The target is TniQ, a protein from Paraburkholderia.

Target sequence: MLSVACSPLREGATLSPLRFPILTLDERQLTPALGYVFDIRWLMPGESIISILWKFARANGLPGHVLVHLMGVDVDPYEGVEPMRDIIDVRRVRRMLRLPAKVLHASLLDAGLHGRYHPVLRYCRQCAGRGYHSVTYQMFSEYRCPAHGRALETRCRHCGGETPYILNANLVESPYRCAWCRTLYSYGYPPSLSTKPVMRKAHRTAISRRFYDRISGSFGLSNDDHEGCLGGRPTRSRSLSS

Starting minibinder: MTKETFLELAEYMRIAMIEDGEKGDEAFKKLGKAMLKNLDKEEQFEFWEFMDEQAFEEGNLYNSPEEYYELYEKQ

This is the structural model for those sequences.
């Protein structure tokens, strides 16, 4: 089946023809005017930047090093960059992905708002099977998937490896899979990445409520003296970095 | 919640979803303050979930506050 050529590991089988016209490929010149395909309707609230990038990369057939370049002009694609609001070139990524600002900001870690976070990728097996990863899965305070109730996992079930939560070529090229052995995190077939994750409303609401609870906590930190403290810092210089 | 409250909150949320930089950040700050002032916790989450989901549905991202209100009332 030509339309399902996503299953083989592409042992010489030609992937789809060029899906967009990158005819003069300089990663530093990558812009939306080159005709990238991306649809906000593929995403679900709470989705992490890596989950978004997996979908973007799949839709456009982009190699990981090209995608890492979107994170910043000087980023080494093999070392990568932490998915933090204060480190990522947010304006560049937003323009490339055509994301609402709120969606992109919500997809990134924010040390001042989130507290401590886990340095390796954590996932819910069932969410991964539906093409979803939430930014909340990286927080130390989160032990279980709010939708499915299972403990969040860090190890590949095939090889036992853990994957650093760093936006590098290796991670970006491994959509919902172990970056080392390429085994899917969930059993069964790869998830569809060109459609909204299929989840029951109660599951979506549970994920959204956990995310909202963390955001709304910052609303109450100062009654009427909330001075732009989005990341939990009293005077984070948003105007300088974001 | 009253229609007037909804329209105020939706305008702040709309700007926060669309605008970069200081304008978006200020709208988000105003949204947080207004939600705390006008709504209890469950109303806050209900409004936020409704609006947040609009960003991911069938071209609803650029609706006016009035268009969002019409959708909210019909759900």

All structures and mutation effects here are computed predictions, not measurements.

## Round 1: positions 19 and 53

The mutations are E to K at positions 19 and 53. The binder's loop residue E19 grazes target R94 and A101, while E53, in helix 3, forms a salt bridge with target K201.

This variant is predicted to bind much more weakly than the starting design, which remains the reference. The binder repositions, K19 stays peripheral and K53 finds no lasting partner. Reversing charges near basic target residues probably hurts, though neither mutation is isolated.

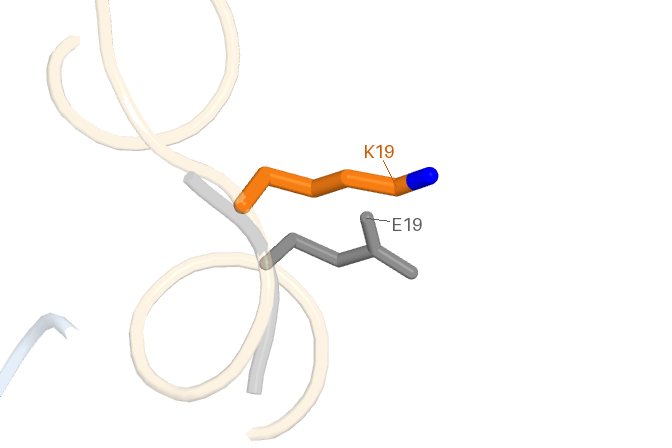
E to K at position 19, with the old side chain gray and the new one orange; target residues, blue in these close-ups, are too distant to appear. Only one of the repeated predictions is pictured each time, with dashes for its possible hydrogen bonds; some don't hold up in repeat predictions, and the text doesn't count them.

## Round 2: positions 56 and 61

Next come F to I at position 56 and L to V at position 61. The binder's F56, in helix 3, sits against target I40, L43, M44, P45 and V103, and its loop residue L61 touches target P100.

Predicted binding is much weaker, so both are dropped. The binder settles differently, with V61 still on P100. I56 gains a backbone hydrogen bond to target K196 but loses I40, L43 and V103, suggesting that it covers this hydrophobic patch poorly.

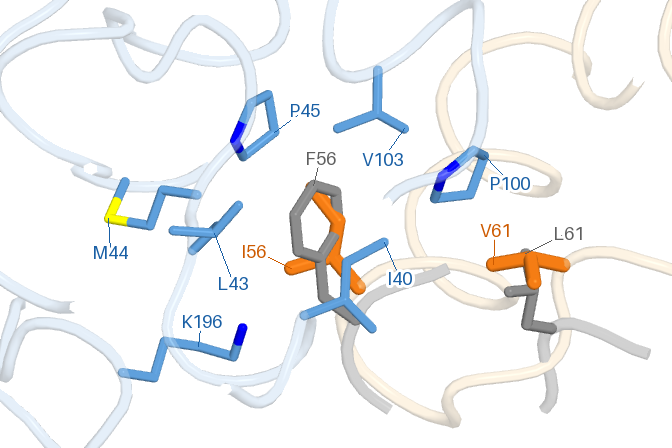
F to I at position 56 and L to V at position 61, with target I40, L43, M44, P45, P100, V103 and K196.

## Round 3: positions 20 and 25

This round makes D to N at positions 20 and 25. The binder's loop residue D20 forms a salt bridge with target R94, and D25, in helix 2, skims target R238.

The pair is expected to bind far more weakly, and no reliable binding arrangement emerges. Asparagine keeps roughly the shape of aspartate without the charge, so lost attraction to the arginines is a plausible cause.

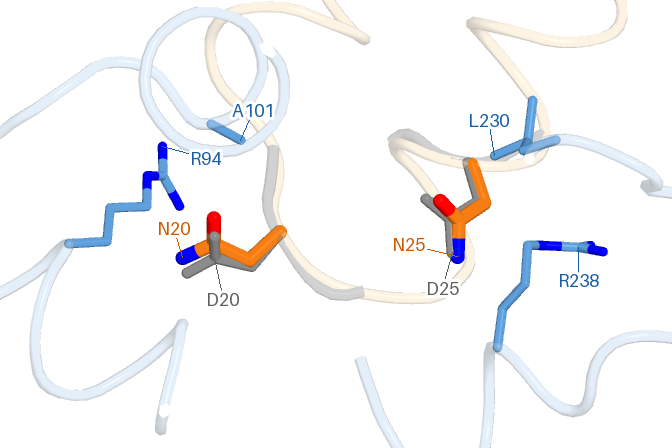
D to N at positions 20 and 25, overlaid on the reference pose, with target R94, A101, L230 and R238.

## Round 4: positions 45 and 56

Here we have F to S at position 45 and F to V at position 56. In binder helix 3, F45 lies against target T205, S208, R209 and Y212, while F56 covers the patch around target M44.

The result is predicted to bind much more weakly and cannot be placed with confidence. Both replacements are far smaller than phenylalanine and probably leave too little surface buried.

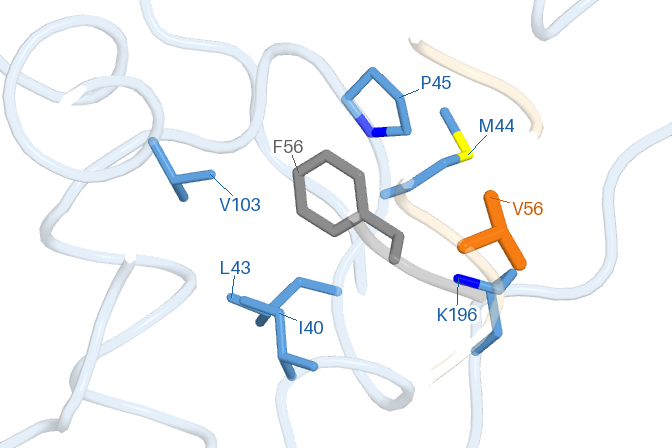
F to V at position 56, overlaid on the reference pose, with target I40, L43, M44, P45, V103 and K196.

## Round 5: position 56

The only mutation is F to E at position 56, where the binder's ring meets target I40, L43, M44, P45 and V103.

Modelled binding becomes far weaker, with no trustworthy pose. Burying a carboxylate among nonpolar side chains is costly, which likely explains the result.

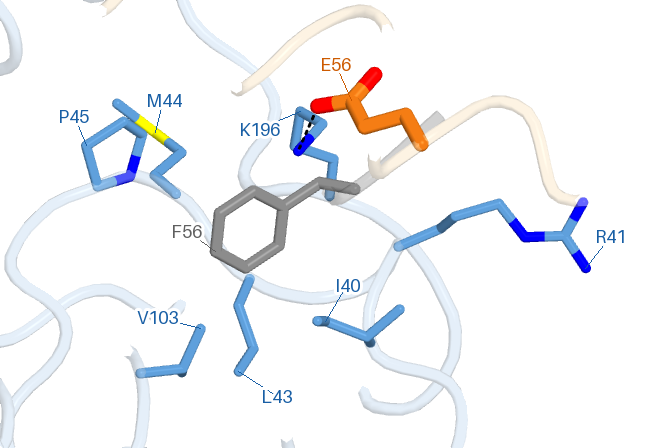
F to E at position 56, with target I40, R41, L43, M44, P45, V103 and K196.

## Round 6: position 19

This time it is E to M at position 19, a binder residue only lightly touching target R94 and A101.

The variant is predicted to bind much more weakly, and its placement is uncertain. Such faint contacts don't explain that. Both replacements of E19 remove a negative charge, which might matter near R94.

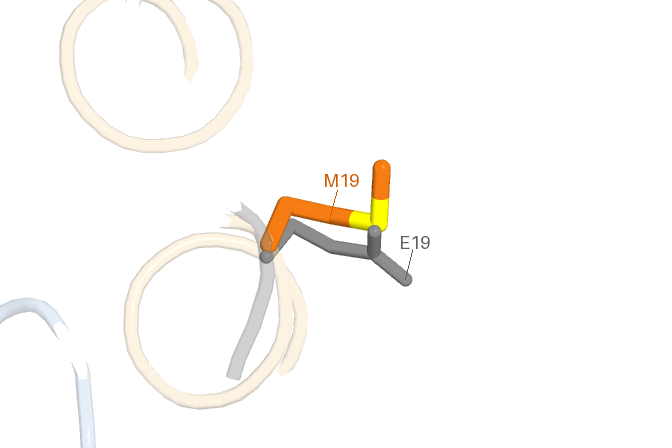
E to M at position 19, overlaid on the reference pose, with no target residue near enough to show.

## Round 7: positions 33 and 42

The mutations are K to A at position 33 and E to W at position 42. The binder's K33, in helix 2, brushes target D224, and E42, in helix 3, forms a salt bridge with target R209.

Together they are expected to bind far more weakly, leaving no dependable model of the complex. Tryptophan cannot make that salt bridge, a possible cause, though the alanine may also contribute.

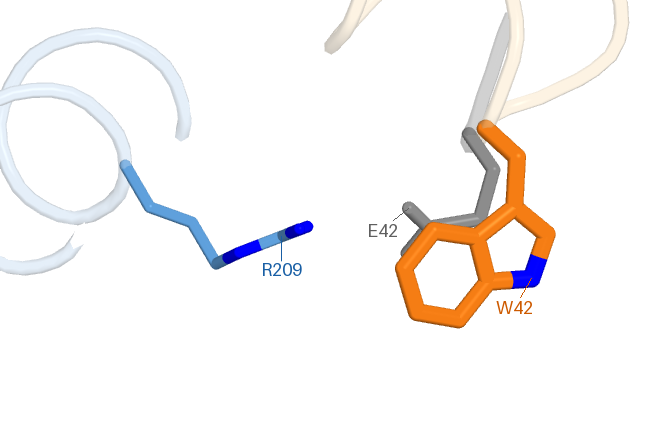
E to W at position 42, overlaid on the reference pose, with target R209.

## Round 8: positions 41 and 45

Binder helix 3 receives K to Q at position 41 and F to L at position 45. K41 just reaches target S216, while F45 rests on target T205, S208, R209 and Y212.

Predicted binding is much weaker, and the pose is unresolved. Leucine may be a poor substitute for a flat ring against R209 and Y212, but its effect cannot be separated from the glutamine's.

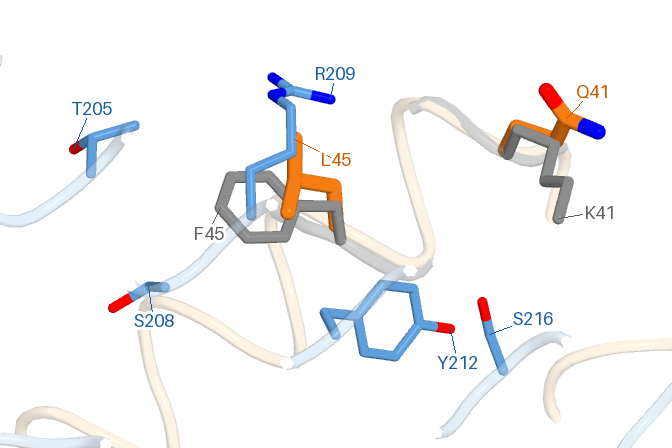
F to L at position 45 and K to Q at position 41, overlaid on the reference pose, with target T205, S208, R209, Y212 and S216.

## Round 9: positions 33 and 56

This round pairs K to R at position 33 with F to W at position 56. The binder's K33 is marginally in contact with target D224, and F56 occupies the patch around target M44.

The design is predicted to bind far more weakly. The binder moves, R33 grazes target F219, and W56 leaves the patch for target T195, K196 and P197. Binder helix 1 loses its hydrogen bonds to target A101 and R94. Tryptophan may simply be too bulky here.

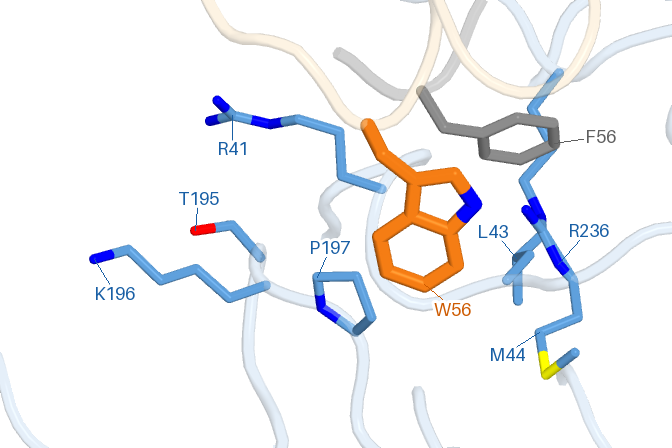
F to W at position 56, with the old binder overlaid on the new pose and target R41, L43, M44, T195, K196, P197 and R236.

## Round 10: position 61

Now L to V at position 61 is tried alone, in the binder loop that touches target P100.

It is predicted to bind more tightly and becomes the reference. V61 still touches P100, so the contacts offer no clear reason, although a compact side chain may fit more comfortably. This also points to the isoleucine as the problem in round 2.

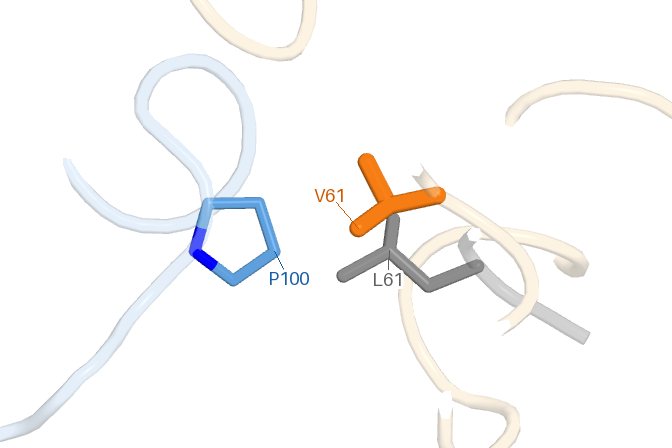
L to V at position 61, with target P100.

## Round 11: positions 48 and 61

The mutations are W to F at position 48 and V to L at position 61. The binder's W48, in helix 3, nestles against target K102, F211, Y212 and I215, and V61 meets target P100.

Much weaker binding is predicted, with no convincing pose. Since the starting design does dock with L61, the smaller ring at position 48 probably accounts for the lost pose.

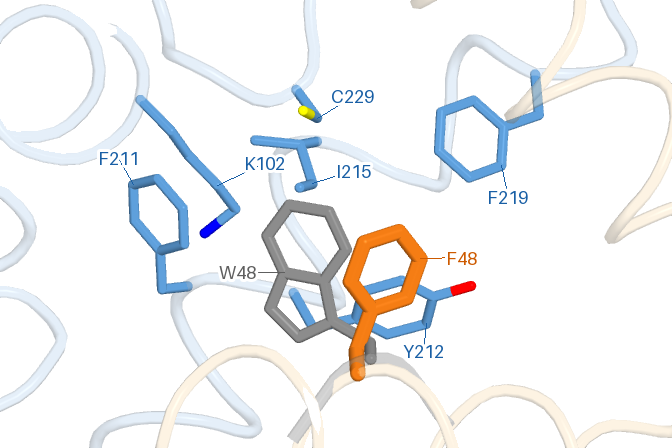
W to F at position 48, overlaid on the reference pose, with target K102, F211, Y212, I215, F219 and C229.

## Round 12: position 35

Next is M to I at position 35, where binder helix 2 leans on target Y212.

This is expected to bind far more weakly than the reference. I35 makes no consistent target contact, the binder shifts, and its Q44 also lets go of Y212. The shorter, branched side chain may lack methionine's reach.

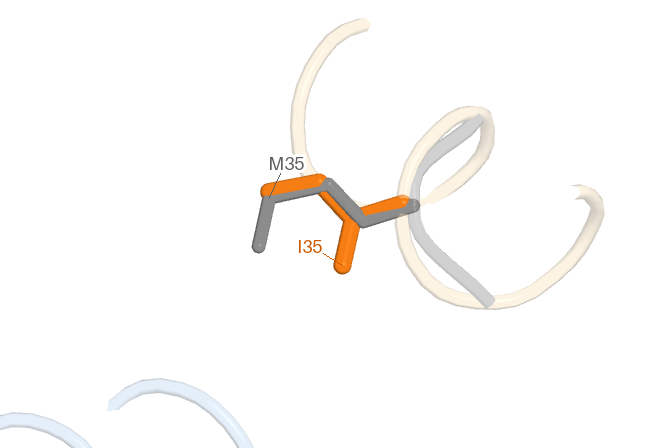
M to I at position 35, with the old binder overlaid on the new pose and no target residue close enough to draw.

## Round 13: positions 28 and 55

This round combines F to E at position 28 with A to W at position 55. The binder's F28, in helix 2, touches target F219, while A55, in helix 3, only skirts target I40, P100 and V103.

The pair is predicted to bind more tightly and is carried forward. In an altered pose, E28 keeps F219 and forms a salt bridge with target K102, while W55 lies against that same lysine. Engaging K102 more fully may be the benefit, but neither mutation can be credited alone.

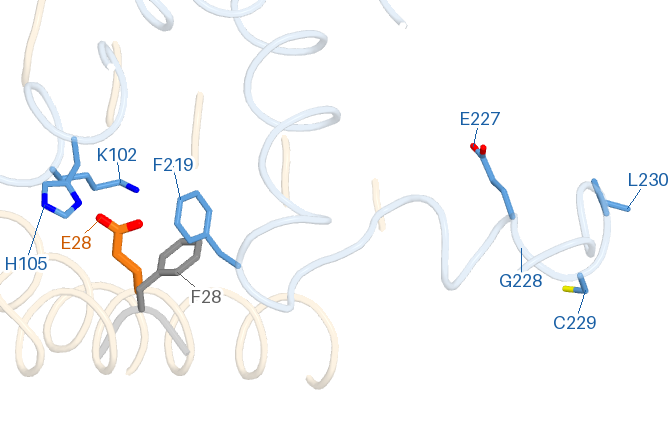
F to E at position 28, with target K102, H105, F219, E227, G228, C229 and L230.

## Round 14: positions 45 and 52

The mutations are F to Q at position 45 and D to E at position 52, both in binder helix 3. F45 now contacts target R209 and D213. D52 touches target P45 and hydrogen bonds to target S208 and Y212.

Computed binding is much weaker. E52 preserves the aspartate's contacts, whereas Q45 has no stable partner and the salt bridge between binder E42 and target R209 disappears. Losing the ring is the likelier cause.

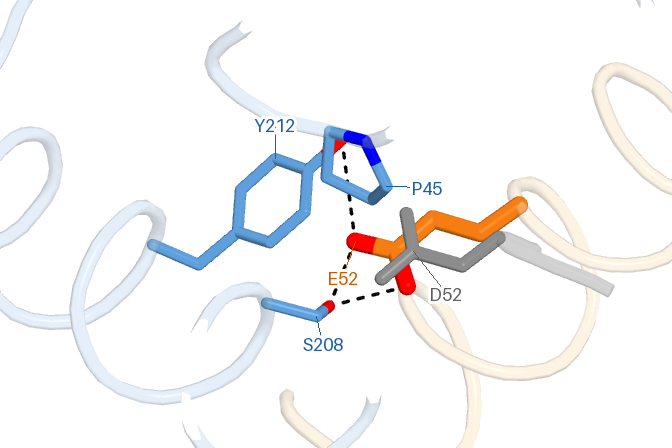
D to E at position 52, with target P45, S208 and Y212.

## Round 15: positions 28 and 45

Here the binder gets E to Y at position 28 and F to Y at position 45. E28 pairs with target K102 and touches F219, while F45 lies on target R209 and D213.

Tighter binding is predicted, making this the reference. Y28 contacts both K102 and F219, so the salt bridge appears dispensable. Y45 adds contact with target Y212 and a hydrogen bond to D213. A ring with a polar tip plausibly suits this partly charged surface, although the two mutations are not separated.

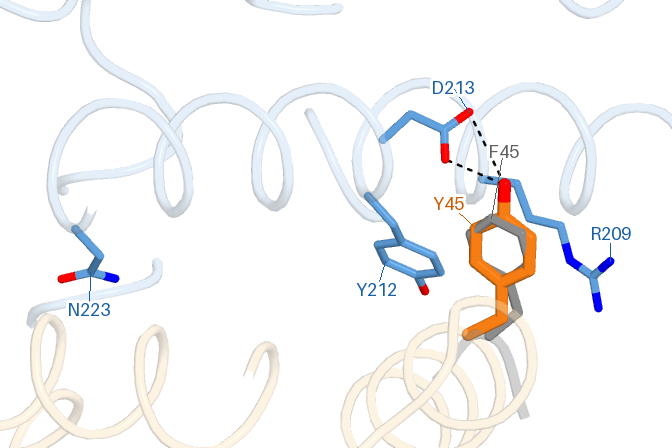
F to Y at position 45, with target R209, Y212, D213 and N223.

## Round 16: positions 49 and 56

The mutations are E to W at position 49 and F to M at position 56. In binder helix 3, E49 forms a salt bridge with target R209 and touches Y212. F56 covers its hydrophobic patch and makes a backbone hydrogen bond to target K196.

The variant is predicted to bind much more weakly. W49 lies against target R204, T205 and S208, giving up the salt bridge, while M56 keeps most of the patch but loses target I40. Either loss could matter.

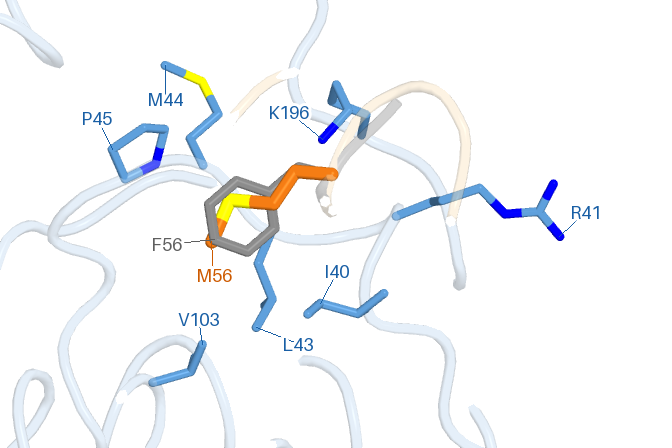
F to M at position 56, with target I40, R41, L43, M44, P45, V103 and K196.

## What the predictions favor

The best design comes from round 15 and is predicted to bind much more tightly than the start, with a confidently modelled interface. It carries F to Y at positions 28 and 45, A to W at position 55 and L to V at position 61.

Final sequence: MTKETFLELAEYMRIAMIEDGEKGDEAYKKLGKAMLKNLDKEEQYEFWEFMDEQWFEEGNVYNSPEEYYELYEKQ

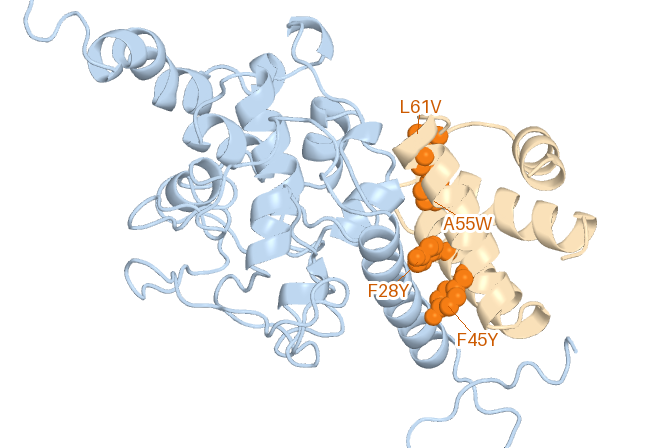
The final complex, with the target pale blue, the binder pale orange and the side chains that differ from the start as orange spheres.

The predictions favor aromatic anchors on binder helix 3: F56 on the target patch around M44, W48 against target Y212, I215 and F219, and Y45 across target R209, Y212 and D213. Elsewhere, binder Y28 spans target K102 and F219, and the compact V61 meets target I40 and P100. W55 arrives with a partner mutation and has no clear final contact, so its role is uncertain.

Around these anchors, the models favor acids facing the target's basic residues: binder D20 with R94, D25 with R85, E49 with R209 and E57 with K196. Binder helix 1 adds backbone hydrogen bonds to target R94, A101 and K102.

The predictions argue against replacing F56, shrinking W48, removing the ring at position 45 or stripping acids near target arginines, though much of that evidence comes from paired mutations. Binder E19 and M35 also seem best left alone, since single mutations at each sharply weaken predicted binding despite their modest contacts.